The target is a nucleoid-associated protein of the YbaB/EbfC family, from unclassified Candidatus Peregrinibacteria.

Target sequence: MSVHMGLFDKAKNVYSIQKQAKAIKNELKKIHIEAESDGMKITMSGEQDFIECALTDELWTELTSSPYGKKKLGELFVKVAQKAVKKAQEIGSAKMKNIWGQLGG

Starting nanobody, numbered sequentially along the chain: QVQLQESGGGLVQTGGSLRLSCKASGRTSSIKDMAWSRQAPGKQREFVASISTSGGRTYYSGSVKGRFTVSRDNAKETVYLQMNDLKPEDSAVYYCAATEFTITNPTDAFFDYWGRGTQVTVSS

Predicted starting complex, target first:
Amino acid sequence: MSVHMGLFDKAKNVYSIQKQAKAIKNELKKIHIEAESDGMKITMSGEQDFIECALTDELWTELTSSPYGKKKLGELFVKVAQKAVKKAQEIGSAKMKNIWGQLGG
Amino acid sequence: QVQLQESGGGLVQTGGSLRLSCKASGRTSSIKDMAWSRQAPGKQREFVASISTSGGRTYYSGSVKGRFTVSRDNAKETVYLQMNDLKPEDSAVYYCAATEFTITNPTDAFFDYWGRGTQVTVSS
Repeated sequence: MSVHMGLFDKAKNVYSIQKQAKAIKNELKKIHIEAESDGMKITMSGEQDFIECALTDELWTELTSSPYGKKKLGELFVKVAQKAVKKAQEIGSAKMKNIWGQLGG
Repeated sequence: QVQLQESGGGLVQTGGSLRLSCKASGRTSSIKDMAWSRQAPGKQREFVASISTSGGRTYYSGSVKGRFTVSRDNAKETVYLQMNDLKPEDSAVYYCAATEFTITNPTDAFFDYWGRGTQVTVSS
């Protein structure tokens, strides 16, 4: 069989994978993940777009009445944002793994 | 460290009803969304229904919408699936699932903890 037949089959497989990956990315944009800890809630899309960060009144009162409130706010944001990012990555990886399994590995 | 245990499965005739239960134990205070999925022989596991902590947000797959109802009793750490108008296509192992996250368009990839499953068999 000529090299042209092998390259054509390879190109068709790549096109099919790219189409499926695009569909998965569009699906991930529609998914919203809410991560929460200690009165802070961060909403993130499956594509890891930040949508919202909200604080409870209780957390706000605590932060504004403490000399360390700014530091606590920053640390809490990092903690909750990392939870959201990790979950979004897990979901995305699980969906992409199915595509790679279709290629036999 | 959350354990999930399903119960209530069994054999039922077409058109019948079953109620599944799933009790959570362990670090249950961190659980947000709970769900049911199912897997028939030779098929991929598919999402069935989910419910938020408050019970105010529920989602159903198209194949069960209108026939199944998910509900939750937080005092008992238990989620239920009321299955009405059962069809042979509903025969599967039903799995309970849970996550520490709230998600608006859930799929199986969203859930972190899974039970061992309970068999539902719908005969003609």

Every structure and binding effect described here is computed, not measured.

## Round 1: D33T/T102K/A109Q

The binder's Thr102, in the CDR3 loop, lies against target Glu34, their backbones hydrogen bonded. Its Ala109 grazes target Ile91 and Ala94, while its Asp33, in CDR1, has no steady partner. What does D33T/T102K/A109Q do?

Prediction: The changes are tolerated without a gain, so the starting design remains the template. Lys102 keeps the backbone bond, and Gln109 rests against target Ala94 and Lys95, hydrogen bonding to the latter.

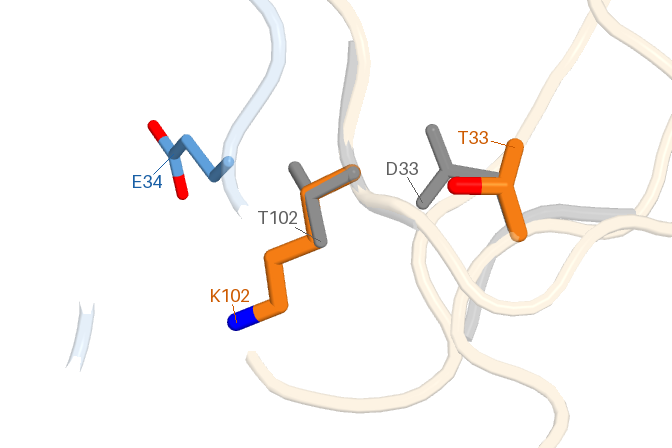
T102K and D33T with target Glu34; old side chains are gray, new ones orange and target residues blue. Only one of the repeated predictions is pictured each time, with dashes for its possible hydrogen bonds; the description keeps to bonds found in a majority of the models.

## Round 2: F101D/N105K

Binder Phe101 sits against Ile33 and Ala35 on a target strand and Lys83 and Lys87 on a target helix. Binder Asn105 just reaches target Lys30. How does F101D/N105K fare?

Prediction: It is strongly disfavored by the calculation, which finds no reliable binding arrangement. Putting a charge against nonpolar surface is a plausible cause, though either change could contribute.

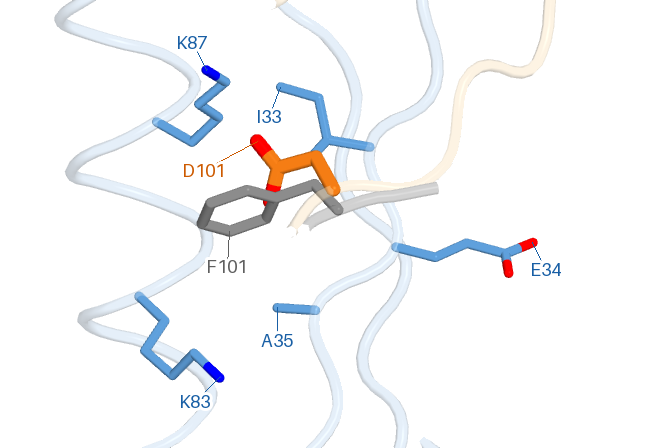
F101D laid onto the template's pose, with target Ile33, Ala35, Lys83 and Lys87.

## Round 3: T99V/T104E/A109V

Binder Thr104 leans on target His32 and hydrogen bonds to its backbone. The binder's Thr99 skims target Lys87, and its Ala109 skims target Ile91 and Ala94. What follows from T99V/T104E/A109V?

Prediction: Predicted affinity decreases sharply, and the binder's placement becomes uncertain. A long, charged glutamate may fit poorly against the target strand, but the valines cannot be ruled out.

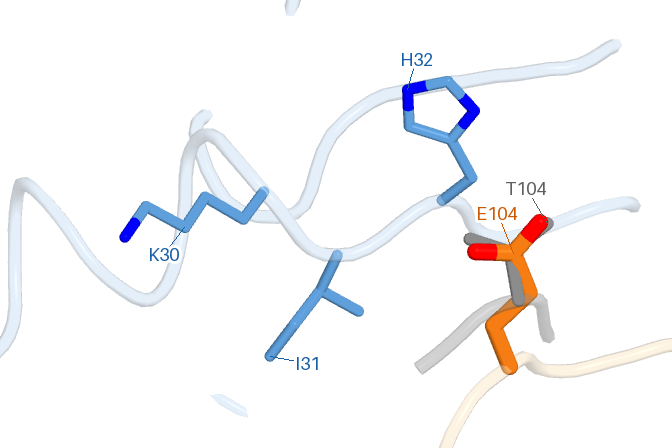
T104E with target Lys30, Ile31 and His32.

## Round 4: F101I

F101I keeps a hydrophobic side chain where the binder's ring meets target Ile33, Ala35, Lys83 and Lys87. How does isoleucine compare?

Prediction: This single change is predicted to be severely damaging, leaving no dependable model of the complex. Hydrophobicity alone seems insufficient: a shorter, branched side chain probably cannot span strand and helix as the flat ring does.

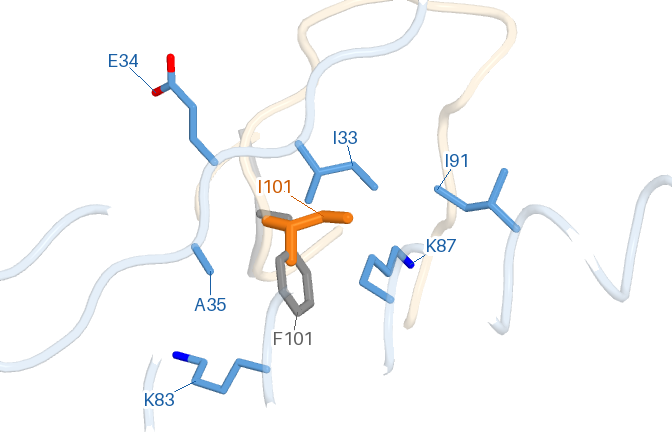
F101I laid onto the template's pose, with target Ile33, Ala35, Lys83 and Lys87.

## Round 5: F101L/T107S

F101L/T107S replaces the same ring with leucine and trims binder Thr107, which lightly touches target Lys95. What is the effect?

Prediction: The calculation strongly disfavors the pair and cannot place the binder with confidence. Given round 4, losing the ring is the likelier cause.

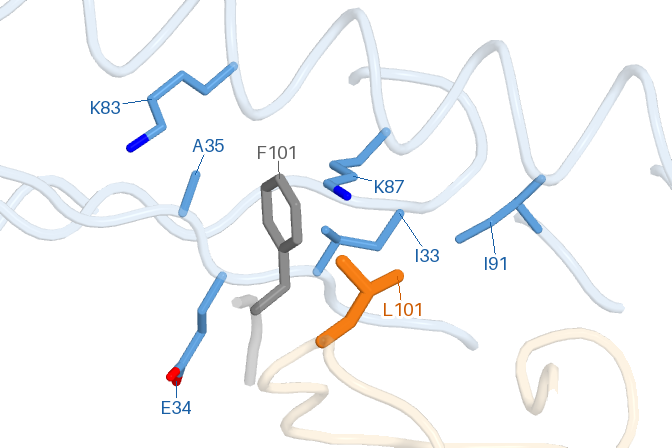
F101L with target Ile33, Ala35, Lys83, Lys87 and Ile91.

## Round 6: I103R/N105W

Binder Ile103 makes glancing contact with target Ile31, His32 and Ile91, as binder Asn105 does with target Lys30. What happens with the larger side chains of I103R/N105W?

Prediction: There is a large decrease in predicted affinity, and no clear binding mode emerges. Arginine's charge may be unwelcome beside the target's isoleucines, although tryptophan's bulk could also matter.

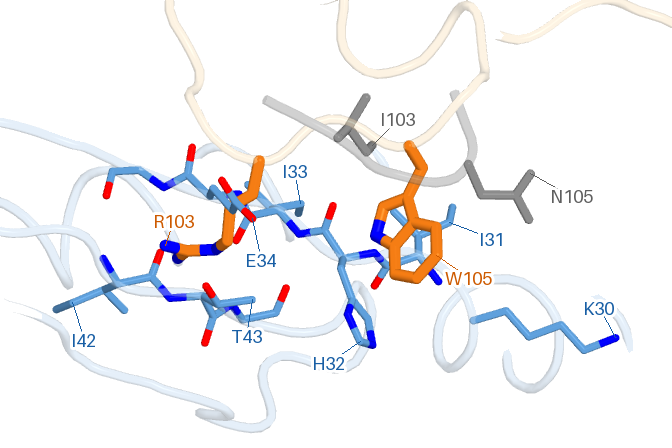
I103R/N105W laid onto the template's pose, with target Lys30 to Ala35 and Ile42 to Met44.

## Round 7: T102K/T104S/N105Y

The binder's Thr102 and Thr104 pair with the backbone of target Glu34 and His32, and its Asn105 brushes target Lys30. How does T102K/T104S/N105Y perform?

Prediction: Predicted affinity increases greatly, and this design becomes the template. Tyr105 lies against target Glu27, Lys30 and Ile31. Ser104 still hydrogen bonds to target His32, but both backbone pairings lapse, and Lys102 only grazes target Glu34. Elsewhere, binder Gln44 meets target Asn98, and binder Thr107 hydrogen bonds to target Lys95. Tyrosine's broad ring may help by covering more surface, but no single change can take the credit.

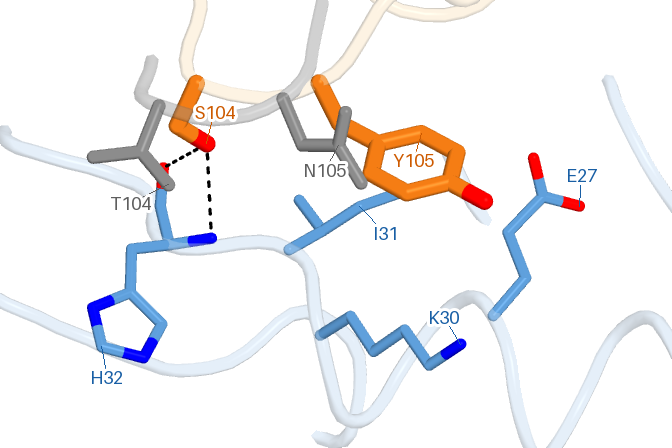
T104S and N105Y with target Glu27, Lys30, Ile31 and His32.

## Round 8: K32M/F101T/S104T

Binder Lys32, in CDR1, forms a salt bridge with target Glu36. The binder's Phe101 still spans strand and helix, and its Ser104 holds target His32. What comes of K32M/F101T/S104T?

Prediction: The set is predicted to be highly damaging, with no trustworthy bound structure. It removes both the ring and the salt bridge's positive charge, and either loss could be responsible.

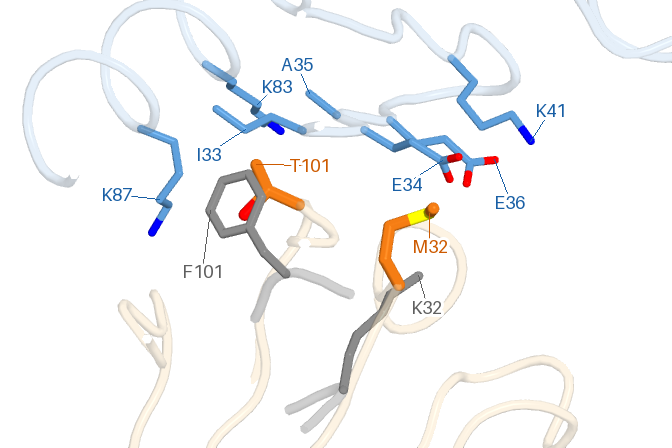
F101T and K32M with target Ile33, Ala35, Glu36, Lys83 and Lys87.

## Round 9: F110T

Binder Phe110 rests on target Ile31 and Ile91, and its backbone hydrogen bonds to target Lys87. What does shrinking it with F110T do?

Prediction: The change is favored by the calculation and joins the template. Thr110 keeps those contacts. Binder Lys102 and Ser104 regain backbone pairing with the target strand, and binder Ile103 settles on target Ile33, while Ser104's other contacts and Gln44's contact with target Asn98 are lost. The smaller residue may let this version of the loop sit more comfortably along the strand.

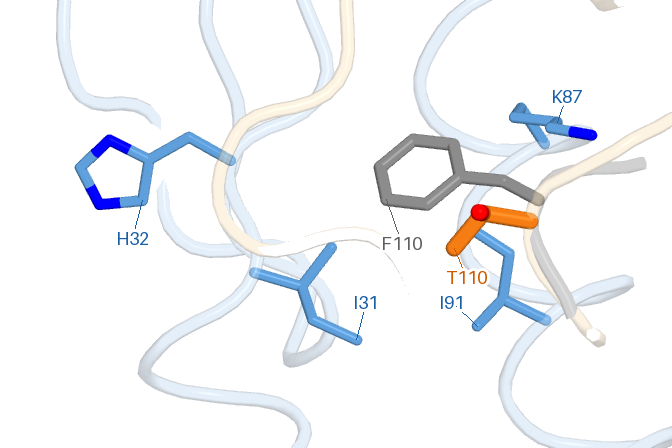
F110T with target Ile31, His32, Lys87 and Ile91.

## Round 10: F101M

Binder Phe101 now touches target Ile33, Ala35 and Lys87. How does the flexible side chain of F101M compare?

Prediction: Predicted affinity decreases, so phenylalanine stays. Met101 reaches target Ala35, Lys83 and Lys87 but loses Ile33. Methionine seems long enough to occupy the site without reproducing the ring's broad face.

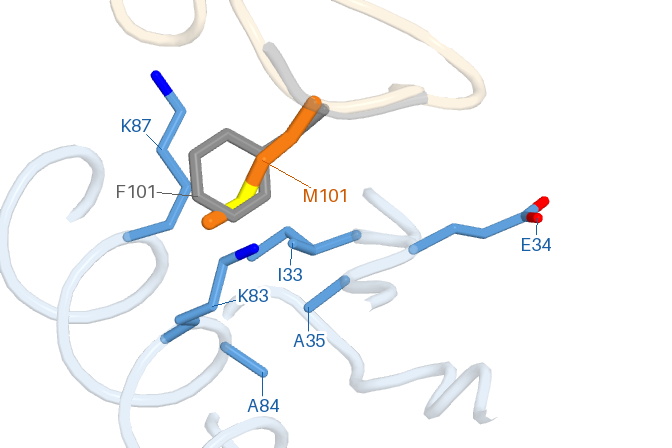
F101M with target Ile33, Ala35, Lys83, Ala84 and Lys87.

## Round 11: F101Y/I103V/T110F

The binder's Phe101 and Ile103 both touch target Ile33, and its Thr110 lies on target Ile31 and Ile91. Where does F101Y/I103V/T110F lead?

Prediction: The combination is disfavored by the calculation. Tyr101 loses target Ala35, Val103 has no steady contact, and Phe110 keeps threonine's partners. Backbone pairing at binder positions 102 and 104 disappears, although Lys102 gains a salt bridge to target Glu34. Undoing round 9 probably explains part of the decline.

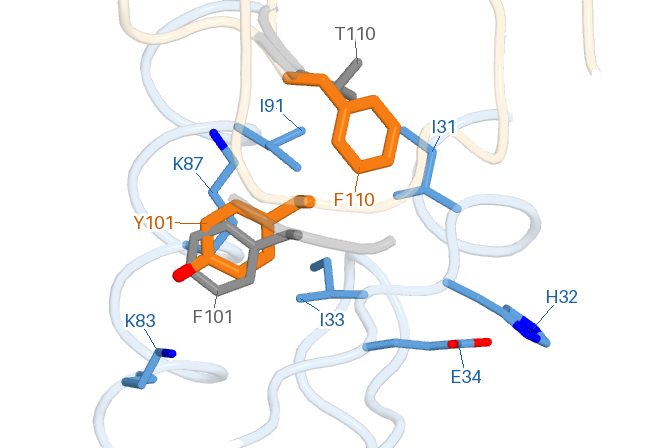
F101Y and T110F with target Ile31, Ile33, Lys87 and Ile91.

## Round 12: K102A/I103V/F111S

Binder Lys102 pairs with the backbone of target Glu34 but sits near the like charge of target Lys41. The binder's Ile103 contacts target Ile33, and its Phe111 skims target Lys87. What does K102A/I103V/F111S do?

Prediction: Predicted affinity is essentially unchanged, and the template stands. Ala102 keeps the backbone bond, Val103 only brushes target Ile31 and His32, and Ser111 remains marginal. The original side chains appear dispensable here, unless opposing effects cancel.

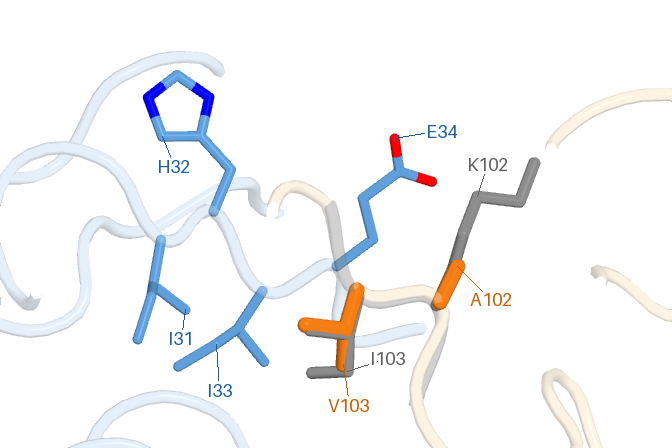
K102A and I103V with target Ile31 to Glu34.

## Round 13: F101D

F101D now comes alone, replacing the binder's ring against target Ile33, Ala35 and Lys87. How does this template respond?

Prediction: Predicted affinity decreases steeply, and the complex is no longer modelled reliably. Aspartate probably covers too little nonpolar surface and pays a price for shedding water.

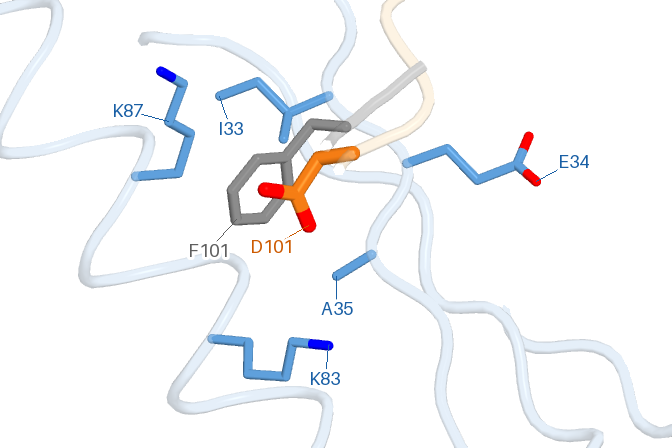
F101D laid onto the template's pose, with target Ile33, Ala35, Lys83 and Lys87.

## Round 14: F101Y/K102S/I103H

Binder Phe101, Lys102 and Ile103 together cover the target strand from Ile33 to Ala35. What is the result of F101Y/K102S/I103H?

Prediction: These changes are heavily disfavored by the calculation, which yields no convincing complex. Added polarity around target Ile33 may be to blame, though the individual effects cannot be separated.

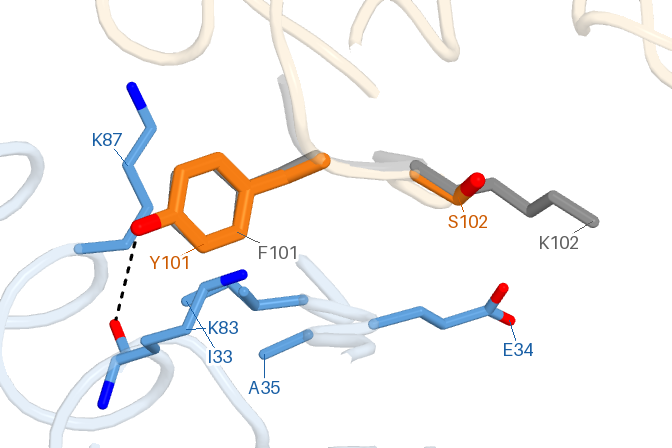
F101Y and K102S with target Ile33, Glu34, Ala35, Lys83 and Lys87.

## Round 15: D33T/S104V/Y105N

Binder Ser104 pairs with the backbone of target His32. The binder's Tyr105 now only grazes target Lys30 and Ile31, and its Asp33 still lacks a partner. How does D33T/S104V/Y105N fare?

Prediction: It is predicted to be tolerated, with no advantage, so the template is kept. Val104 retains the pairing and leans on target His32, Asn105 hydrogen bonds to the backbone of target Lys30, and Thr33 stays unengaged. Tyrosine apparently is not essential in this setting.

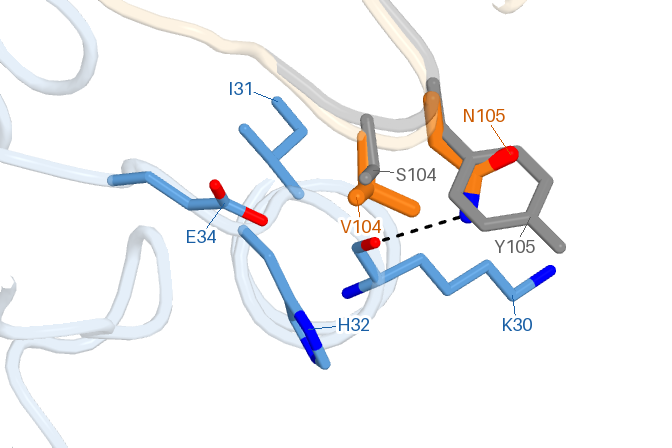
S104V and Y105N with target Lys30, Ile31, His32 and Glu34.

## Round 16: G55D/A109Q

Binder Gly55, in CDR2, has no steady target contact, while binder Ala109 now rests on target Ile91 and Lys95. What happens with G55D/A109Q?

Prediction: The pair is predicted to be advantageous and is carried forward. Gln109 lies along target Ala94 and Lys95, and both it and binder Thr107 hydrogen bond to that lysine. These bonds may help, but Gln109 makes the same contacts in round 1 without a net gain. Asp55 finds no partner, so contacts cannot explain any part it plays.

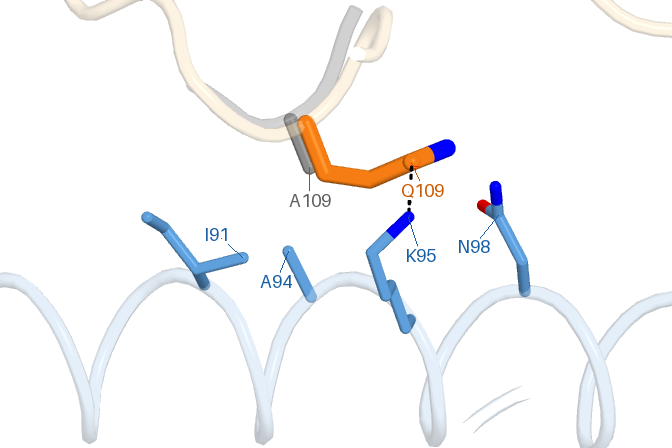
A109Q with target Ile91, Ala94, Lys95 and Asn98.

## What this target wants

The best design carries G55D/T102K/T104S/N105Y/A109Q/F110T. It is strongly favored over the start by the calculation, and its interface is modelled with confidence.

Final sequence: QVQLQESGGGLVQTGGSLRLSCKASGRTSSIKDMAWSRQAPGKQREFVASISTSDGRTYYSGSVKGRFTVSRDNAKETVYLQMNDLKPEDSAVYYCAATEFKISYPTDQTFDYWGRGTQVTVSS

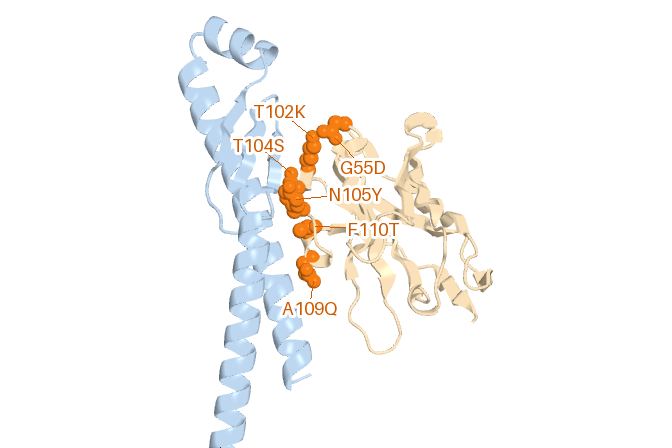
The whole final complex, with the target pale blue, the binder pale orange and side chains that differ from the start as orange spheres.

The predictions favor a CDR3 that runs along the target's strand while also touching its helix. The clearest preference is for phenylalanine at binder position 101, against target Ile33, Ala35, Lys83 and Lys87. Isoleucine, aspartate and, less severely, methionine each lower predicted affinity alone, and every combination that replaces this residue is disfavored, even with tyrosine.

Binder positions 102 and 104 work largely through their backbones: threonine, lysine or alanine can serve at 102, and serine, threonine or valine at 104. Position 103 accommodates nonpolar isoleucine or valine, and 105 tyrosine or asparagine. Arginine or histidine at 103 and glutamate at 104 are best avoided, though they appear only alongside other changes.

Toward the helix, the predictions prefer compact threonine to phenylalanine at binder position 110, and the best design offers target Lys95 polar partners at 107 and 109. It also hydrogen bonds framework Gln44 to target Gln102 and keeps complementary charges, with binder Lys32 facing target Glu36 and binder Asp112 facing target Lys87, although none of these three residues is tested alone.